Mutations of a minibinder against a Caudoviricetes tail protein

The target is a tail protein, or possibly one domain of it, from an unclassified Caudoviricetes virus.

Target sequence: MMRGALKTALWPLQQAIYQRLANDPVINQMVTGVYDEVEESAKLPYIQIGDDTVNPYDTKTNYGEQITVTLHAWSEGPGKTEIKRIMDAILQALTAAPLTIPGFTVEGIEREFLETLNEGRAYHGICRFRVYIKQ

Starting binder sequence: RTMFEYLEEAARDMRRAVARRDGEARDIFRYGYSDSRFYLKHSRRLSPRRRERLRRYVREFRRLKEEYERLR

Computed backbone of the complex, before any changes:
Amino acid sequence: MMRGALKTALWPLQQAIYQRLANDPVINQMVTGVYDEVEESAKLPYIQIGDDTVNPYDTKTNYGEQITVTLHAWSEGPGKTEIKRIMDAILQALTAAPLTIPGFTVEGIEREFLETLNEGRAYHGICRFRVYIKQ
Amino acid sequence: RTMFEYLEEAARDMRRAVARRDGEARDIFRYGYSDSRFYLKHSRRLSPRRRERLRRYVREFRRLKEEYERLR
């Protein structure tokens, strides 16, 4: 077996998360879009893919990564019902079935942090996940 | 709680970690700095006062990170 250079799952993981969220029928009924970069014309509510971090997750036999991914939901309300339902839909979409990434093995995904923040004119939902990936 | 209460708690935690030379300071920086900068990107929805408050958090997280690295 030929061992190649080390690689990172940062981009393919973002692609997998985007596809899982963007193709989810419950999410599609709730939001105007799922965005990496949010255009000025974007209408609330929406989901924005936020920053990620990578830490090593090597085993004795495999190179691996722990990737923390933050998703941001935005809602104008009224009230907190909409933002909380969007956050729950994100959680269900990402955990209902294993993520599949060609060239990598996704060993698990954990919710790490969920919080609703009041921004004044909108509600902001932070959804942070930790994904364990080996290559 | 509000986004500013969230950021204020993160800043307090980072100040404490820096004072103790605790490596957690780097983790807090990554999330606090990242979150404050992402919030600033939505600036078309922020008053000038709220936008300036966010800029102060960005500067504080960066200053604390520089202090932490200088102490190590």
């Amino acid at each position: 077996m030929m061992r190649g250079a080390l690689k990172t799952a940062l981009w393919p993981l973002q692609q997998a998360i985007y596809q899982r969220l963007a193709n989810d029928p419950v999410i599609n009924q709730m939001v105007t879009g799922v965005y990496d970069e949010v255009e000025e014309s974007a209408k609330l509510p929406y989901i924005q893919i936020g920053d990620d971090t990578v830490n090593p997750y090597d085993t004795k036999t495999n190179y691996g990564e722990q990737i923390t991914v933050t998703l941001h939901a935005w809602s104008e309300g009224p009230g907190k019902t909409e933002i909380k339902r969007i956050m729950d839909a994100i959680l269900q979409a990402l955990t209902a079935a294993p993520l599949t990434i060609p060239g990598f093995t996704v060993e698990g995904i954990e919710r790490e942090f969920l919080e609703t923040l009041n921004e004044g004119r909108a509600y902001h939902g932070i959804c942070r996940f930790r994904v364990y990936i080996k290559q | 709680r509000t986004m500013f209460e969230y950021l204020e708690e993160a800043a307090r935690d980072m100040r404490r970690a820096v004072a103790r030379r605790d490596g957690e300071a780097r983790d807090i920086f990554r999330y606090g700095y990242s979150d404050s900068r992402f919030y600033l990107k939505h600036s078309r929805r922020l008053s000038p006062r709220r936008r300036e408050r966010l800029r102060r958090y960005v500067r504080e997280f960066r200053r604390l990170k520089e202090e932490y690295e200088r102490l190590r």

All structures and binding changes described here are computational predictions, not experimental observations.

Step 1. The starting binder, the first incumbent, is altered by F38H in helix 2. It has no reliable docking position, so Phe38 has no assignable contacts. Its predicted grip on the target loosens. The variant is not reliably placed either, leaving the loss unexplained.

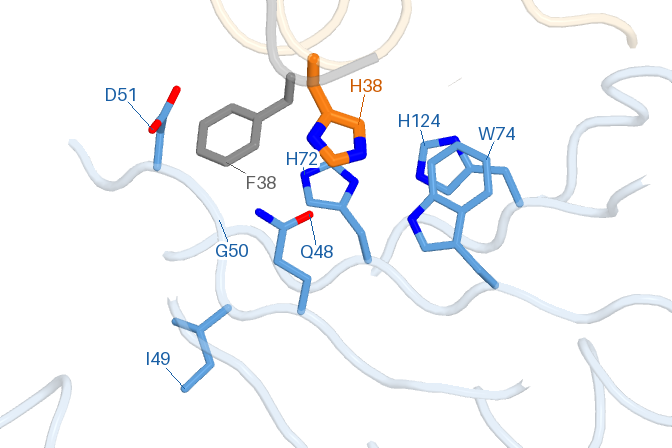
F38H near target Gln48, His72, Trp74 and His124, with the old side chain gray, the new one orange and target residues blue. In every panel, a dashed line is a polar contact in that particular model; a bond that most other predictions lack is treated as absent in the text.

Step 2. Y39K replaces an aromatic residue in helix 2, also without known partners, with a flexible cation. The variant is predicted to bind less tightly than the incumbent. Its placement remains uncertain, so no contact accounts for this.

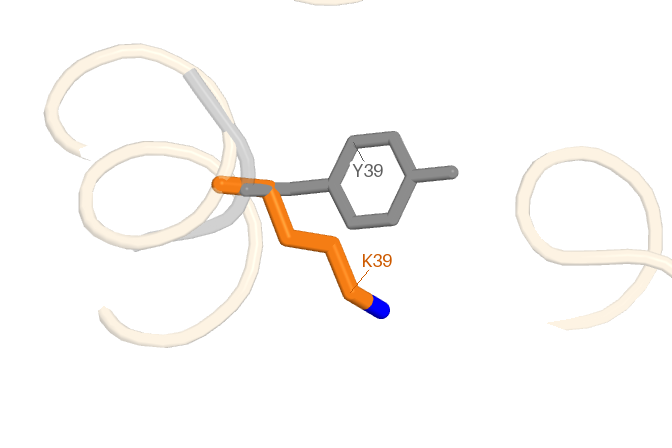
Y39K, with the old binder laid onto the new pose and no target residue close enough to draw.

Step 3. R50K exchanges one positive residue for another in helix 3, where Arg50 has no established contacts. In silico, the change looks about neutral. The charge is conserved and the binding mode stays unresolved.

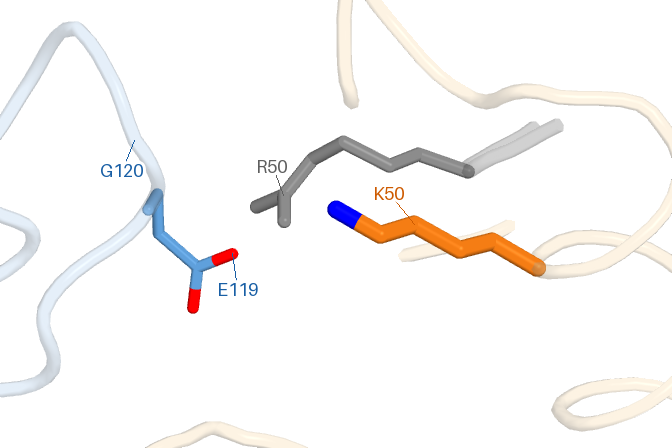
R50K near target Glu119 and Gly120.

Step 4. Following S34K, which replaces a small helix 2 residue of unknown contacts, the target is predicted to be bound worse than by the incumbent. No dependable complex emerges to show why.

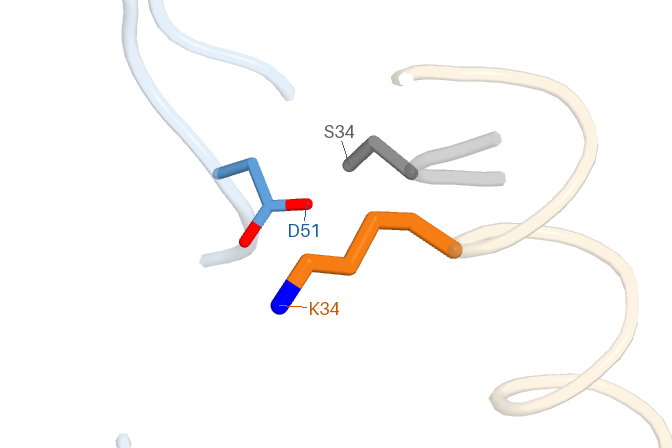
S34K near target Asp51.

Step 5. Once R30E and Y31W are introduced in helix 2, where neither original residue has defined partners, the design becomes a far tighter binder in the model and the new incumbent. A confident pose appears: binder Glu30 rests against target Thr53, while Trp31 hydrogen-bonds to target Thr68 and lies against it, Glu112 and Arg128. The broad indole plausibly anchors the helix on these strands, and the charge reversal may relieve repulsion from target Arg130. Neither mutation is tested alone.

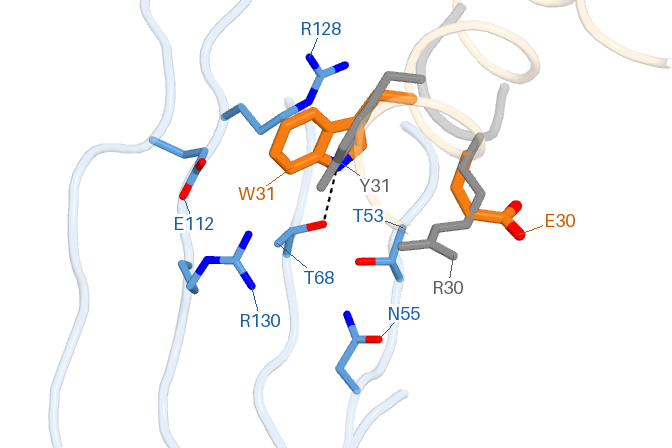
R30E and Y31W near target Thr53, Thr68, Glu112, Arg128 and Arg130.

Step 6. The binder is altered by F38H and L46Y. Phe38 touches target Gln48, His72, Trp74 and His124, while Leu46, in a loop, has no stable partner. The predicted grip tightens, and both mutations are carried forward. His38 leans on target His72 and hydrogen-bonds to Trp74, and the new Tyr46 hydrogen-bonds to target Glu119. Binder His42 also gains contact with target Trp74 and a hydrogen bond to the target's own Tyr46. These polar links probably help. F38H alone was unfavorable in step 1, but in a binder with no settled position.

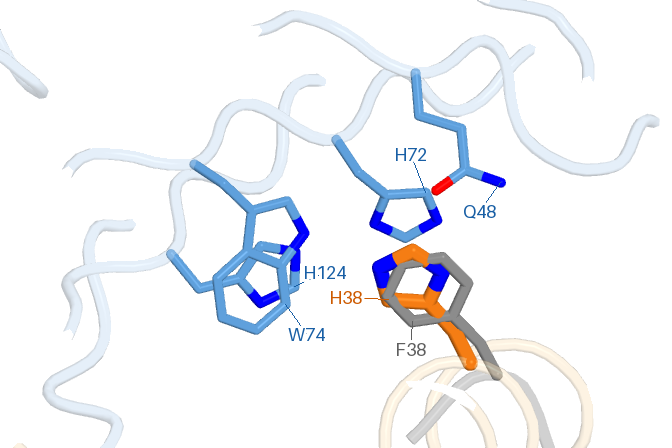
F38H near target Gln48, His72, Trp74 and His124.

Step 7. W31Y and R50K change Trp31, seated on target Thr68, Glu112 and Arg128, and Arg50, which only grazes target Glu119. The variant is predicted to bind less tightly than the incumbent. Tyr31 still touches Thr68 and Arg128 but hydrogen-bonds to target Glu112 and Arg130 instead of Thr68. Lys50 gains a salt bridge and a hydrogen bond with Glu119. These additions may not offset the smaller ring and a new like-charge approach between binder Asp27 and Glu112.

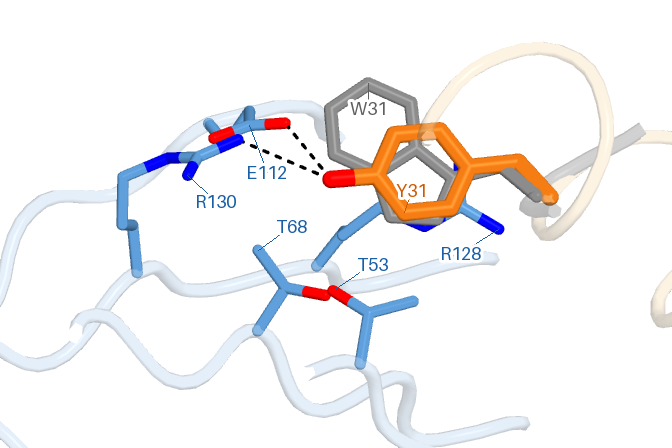
W31Y near target Thr68, Glu112, Arg128 and Arg130.

Step 8. T2M and M3K alter the binder's N-terminus, where Thr2 brushes target Leu117 and Asn118 and Met3 lies against Glu119. In silico, the pair looks like a large downgrade. The binder can no longer be placed reliably. Lysine might seem suited to a glutamate neighbor, but methionine's nonpolar packing may matter more; T2M could also contribute.

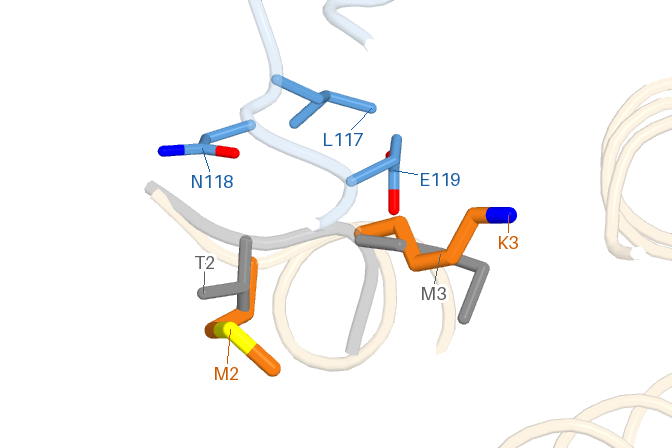
T2M and M3K near target Leu117, Asn118 and Glu119.

Step 9. H38L and R50T replace His38, which engages target His72 and Trp74, and Arg50, marginally in touch with Glu119. The target is predicted to be bound about as well as by the incumbent, which stays. Leu38 touches both rings without hydrogen bonding, Thr50 has no lasting contact, and binder His42 loses its bond to target Tyr46. Nonpolar packing may be an adequate substitute at position 38.

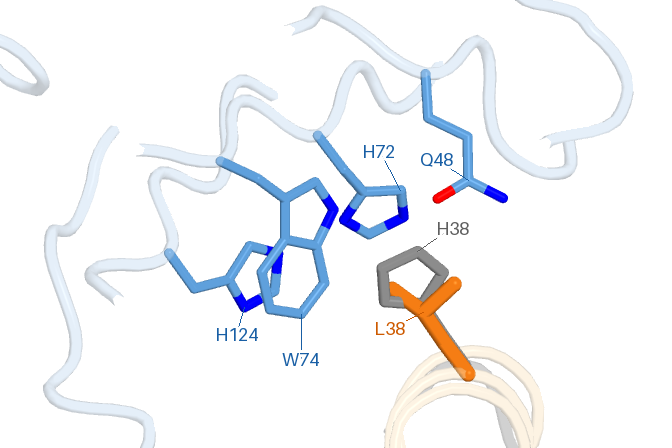
H38L near target His72, Trp74, Gln48 and His124.

Step 10. W31Y and S34T replace Trp31, at target Thr68, Glu112 and Arg128, and Ser34, which touches and hydrogen-bonds to target Asp51. The design becomes a far weaker binder in the model, with no trustworthy pose. W31Y retained a pose in step 7, so threonine's branched side chain may fit poorly beside Asp51, although the partner mutations differ.

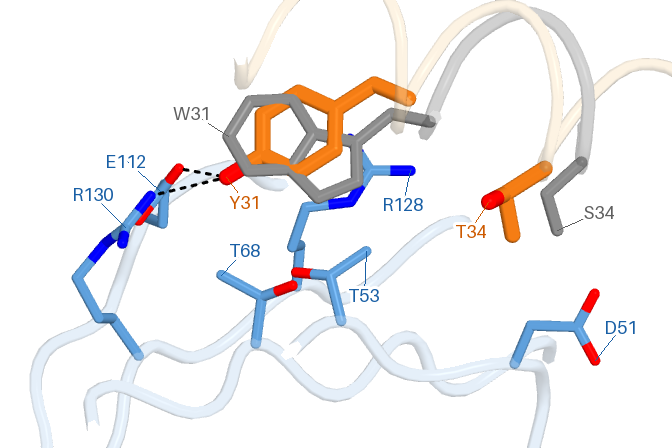
W31Y and S34T near target Asp51, Thr68, Glu112 and Arg128.

Step 11. The binder is altered by R55E in helix 3, where Arg55 has no persistent target contact. Its predicted grip tightens, and the variant becomes the incumbent. Glu55 likewise has no steady partner, but binder Tyr46 now rests against target Glu119 and Arg50 hydrogen-bonds to that residue's backbone. The effect seems indirect, perhaps through reduced repulsion within an arginine-rich helix.

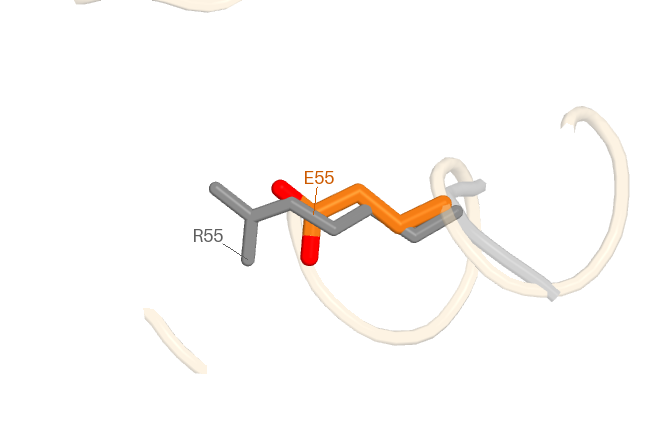
R55E, with no target residue close enough to draw.

Step 12. E30D shortens Glu30, which touches target Thr53, and Y46F removes the hydroxyl from binder Tyr46, which hydrogen-bonds to target Glu119. The variant is predicted to bind less tightly than the incumbent. Asp30 still reaches Thr53, whereas Phe46 disengages, making the missing hydroxyl the likelier cause. Binder Met3 and Arg50 also rearrange their bonds around Glu119, and Met3 loses its backbone link to target Asn118.

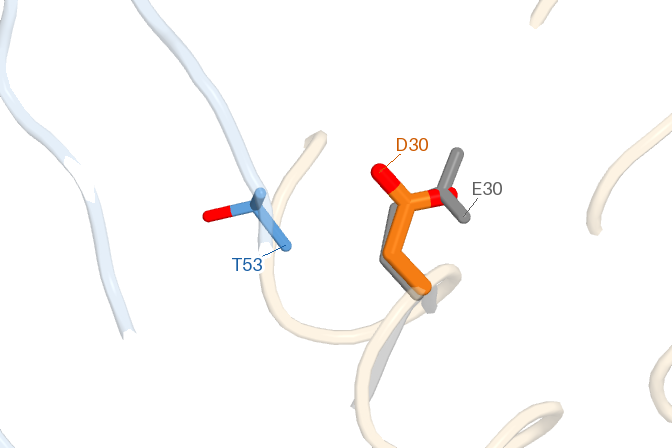
E30D near target Thr53.

Step 13. R45Y replaces loop residue Arg45, which lies against target Arg121 despite their like charges. In silico, this is a large downgrade. The binder loses its defined position. Arginines can stack through their flat guanidinium groups, so the pairing may be useful, or the loop may need arginine for its shape.

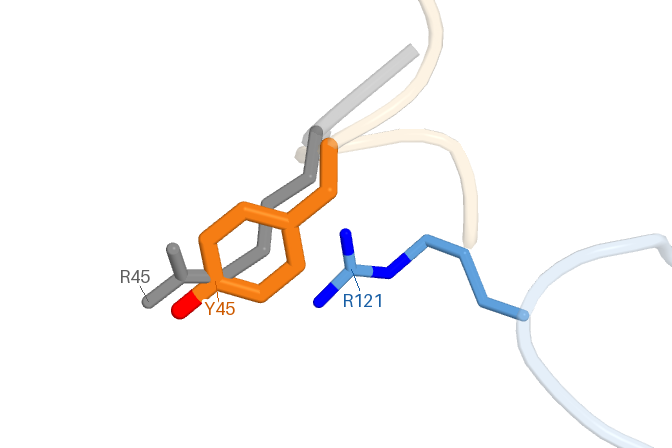
R45Y near target Arg121, with the variant laid onto the earlier design's pose.

Step 14. Y6N and D27E replace Tyr6 of helix 1, nestled against target Phe113, Leu117 and Ile126, and Asp27 of helix 2, which hydrogen-bonds to target Thr53 and Asn55 and pairs with Arg130. The target is predicted to be bound far worse. No credible pose remains. Asparagine probably cannot cover the hydrophobic patch, and the longer acid may disturb the polar network.

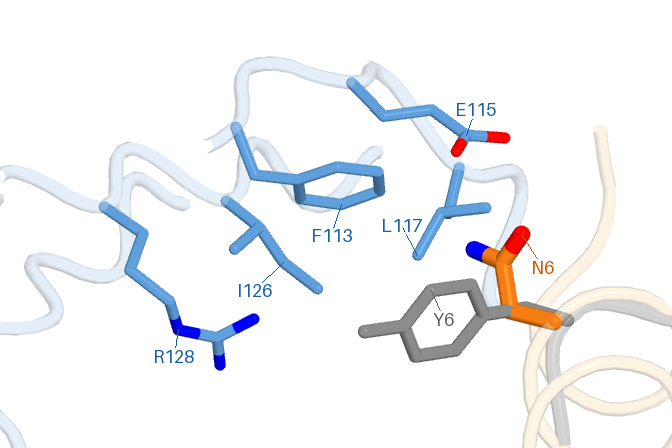
Y6N near target Phe113, Leu117 and Ile126, with the variant laid onto the earlier design's pose.

Step 15. S34D and Y39F change Ser34, bonded to target Asp51, and Tyr39, which touches target Trp74, Glu119 and His124 and hydrogen-bonds to the last. The design becomes a far weaker binder in the model. Asp34 puts a negative charge beside Asp51, and Phe39 keeps aromatic packing but forfeits the hydrogen bond. The links from binder Met3 to target Asn118 and from binder Tyr46 to Glu119 also break. Repulsion and the lost hydroxyl could both contribute.

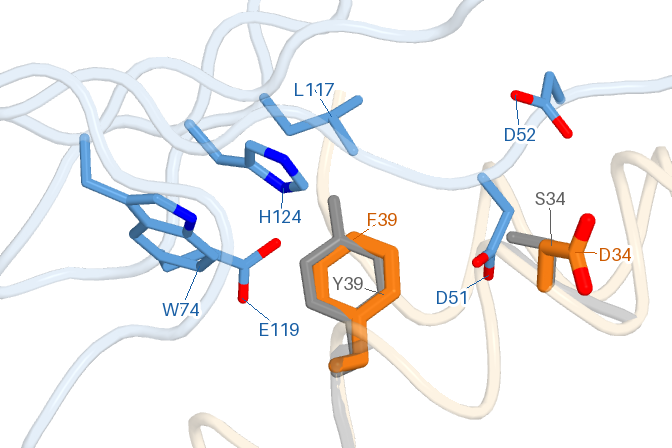
S34D and Y39F near target Asp51, Trp74, Leu117, Glu119 and His124.

Step 16. The binder is altered by M3E. Met3 rests on target Glu119 and forms a backbone-to-backbone hydrogen bond with Asn118. The predicted grip loosens greatly, and docking becomes uncertain. Repulsion from Glu119 is plausible, but the lysine variant of step 8 also fares badly, suggesting a preference for an uncharged side chain.

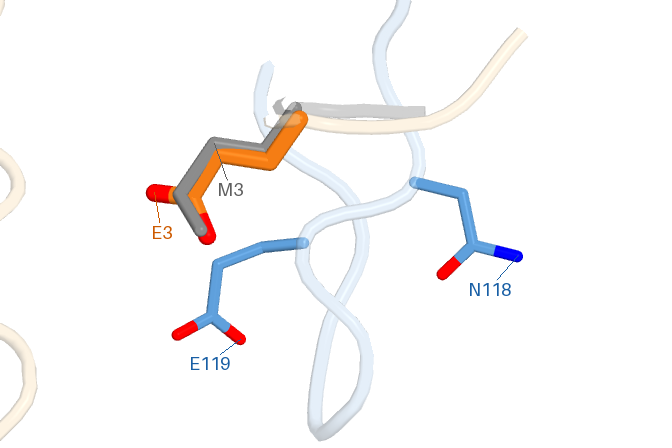
M3E near target Asn118 and Glu119, with the variant laid onto the earlier design's pose.

Step 17. H42Y enlarges His42 of helix 2, which hydrogen-bonds to target Tyr46 and touches Trp74. The variant is predicted to bind far less tightly than the incumbent. Tyr42 meets target His72 instead, and the binder's N-terminus loses contacts with target Glu115, Leu117 and Asn118. The larger ring apparently shifts the whole binder.

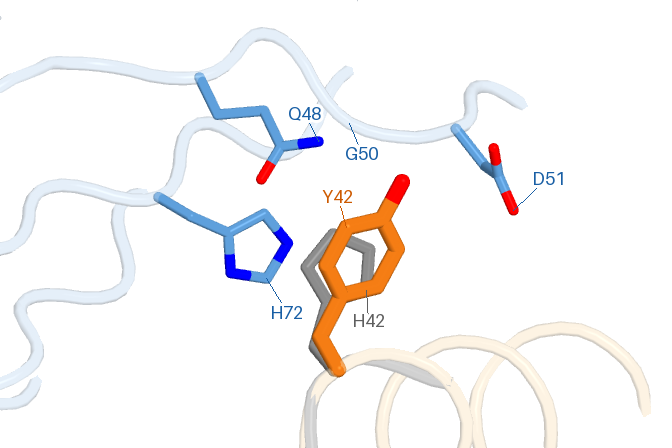
H42Y near target Gln48, Asp51 and His72, with the old binder laid onto the new pose.

Step 18. D27E and E30K change Asp27, linked to target Thr53, Asn55 and Arg130, and Glu30, which touches Thr53. In silico, the pair is a large downgrade. Glu27 keeps the salt bridge but loses its hydrogen bonds and approaches target Glu112. Lys30 hydrogen-bonds to Thr53 but sits near the like-charged Arg130, and binder Arg26 releases target Val54 and Asn55. Both mutations appear to strain the local charge pattern.

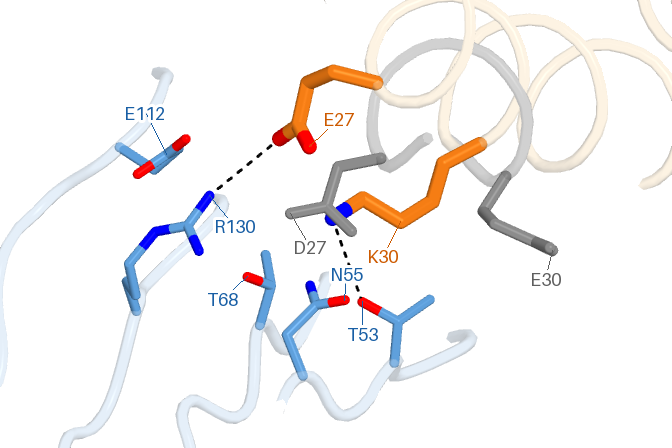
D27E and E30K near target Thr53, Asn55, Glu112 and Arg130.

The best design is that of step 11, carrying R30E, Y31W, F38H, L46Y and R55E. It has a confident modelled interface and is predicted to bind far better than the start.

Final binder sequence: RTMFEYLEEAARDMRRAVARRDGEARDIFEWGYSDSRHYLKHSRRYSPRRRERLERYVREFRRLKEEYERLR

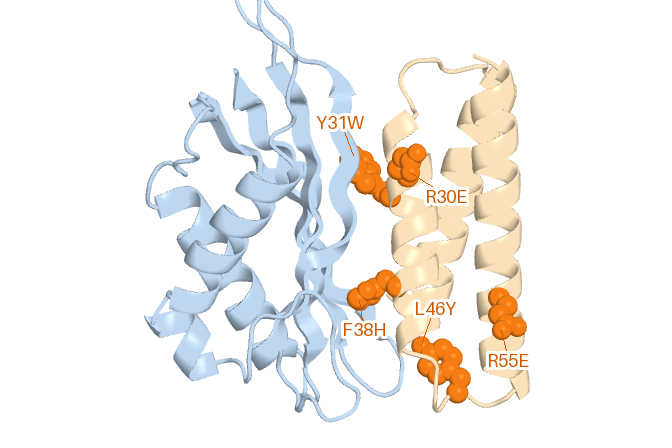
The final complex, with the target pale blue, the binder pale orange and side chains that differ from the start as orange spheres.

The predictions favor a binder that lays helix 2 across the target's strands, with tryptophan at binder position 31 over target Thr68, Glu112 and Arg128. Around it they favor aspartate at 27 and an acid at 30 near target Thr53 and Arg130, and serine at 34 beside target Asp51; binder Asp35 also pairs with target Arg128. At target Trp74, they favor tyrosine at 39 and histidine at 42, while position 38 appears to accept histidine or leucine.

At the edges, the preferred binder has methionine at 3 and tyrosine at 46 against target Glu119, an aromatic ring at 6 on target Phe113, Leu117 and Ile126, and arginine at 45 beside target Arg121. Glutamate is preferred to arginine at 55, away from the interface. The predictions disfavor charge at 3, smaller rings at 31, a longer acid at 27, positive charge at 30, larger or acidic residues at 34, tyrosine at 42 or 45, and removal of the hydroxyls at 39 and 46. Many of these preferences rest on paired mutations and are correspondingly tentative.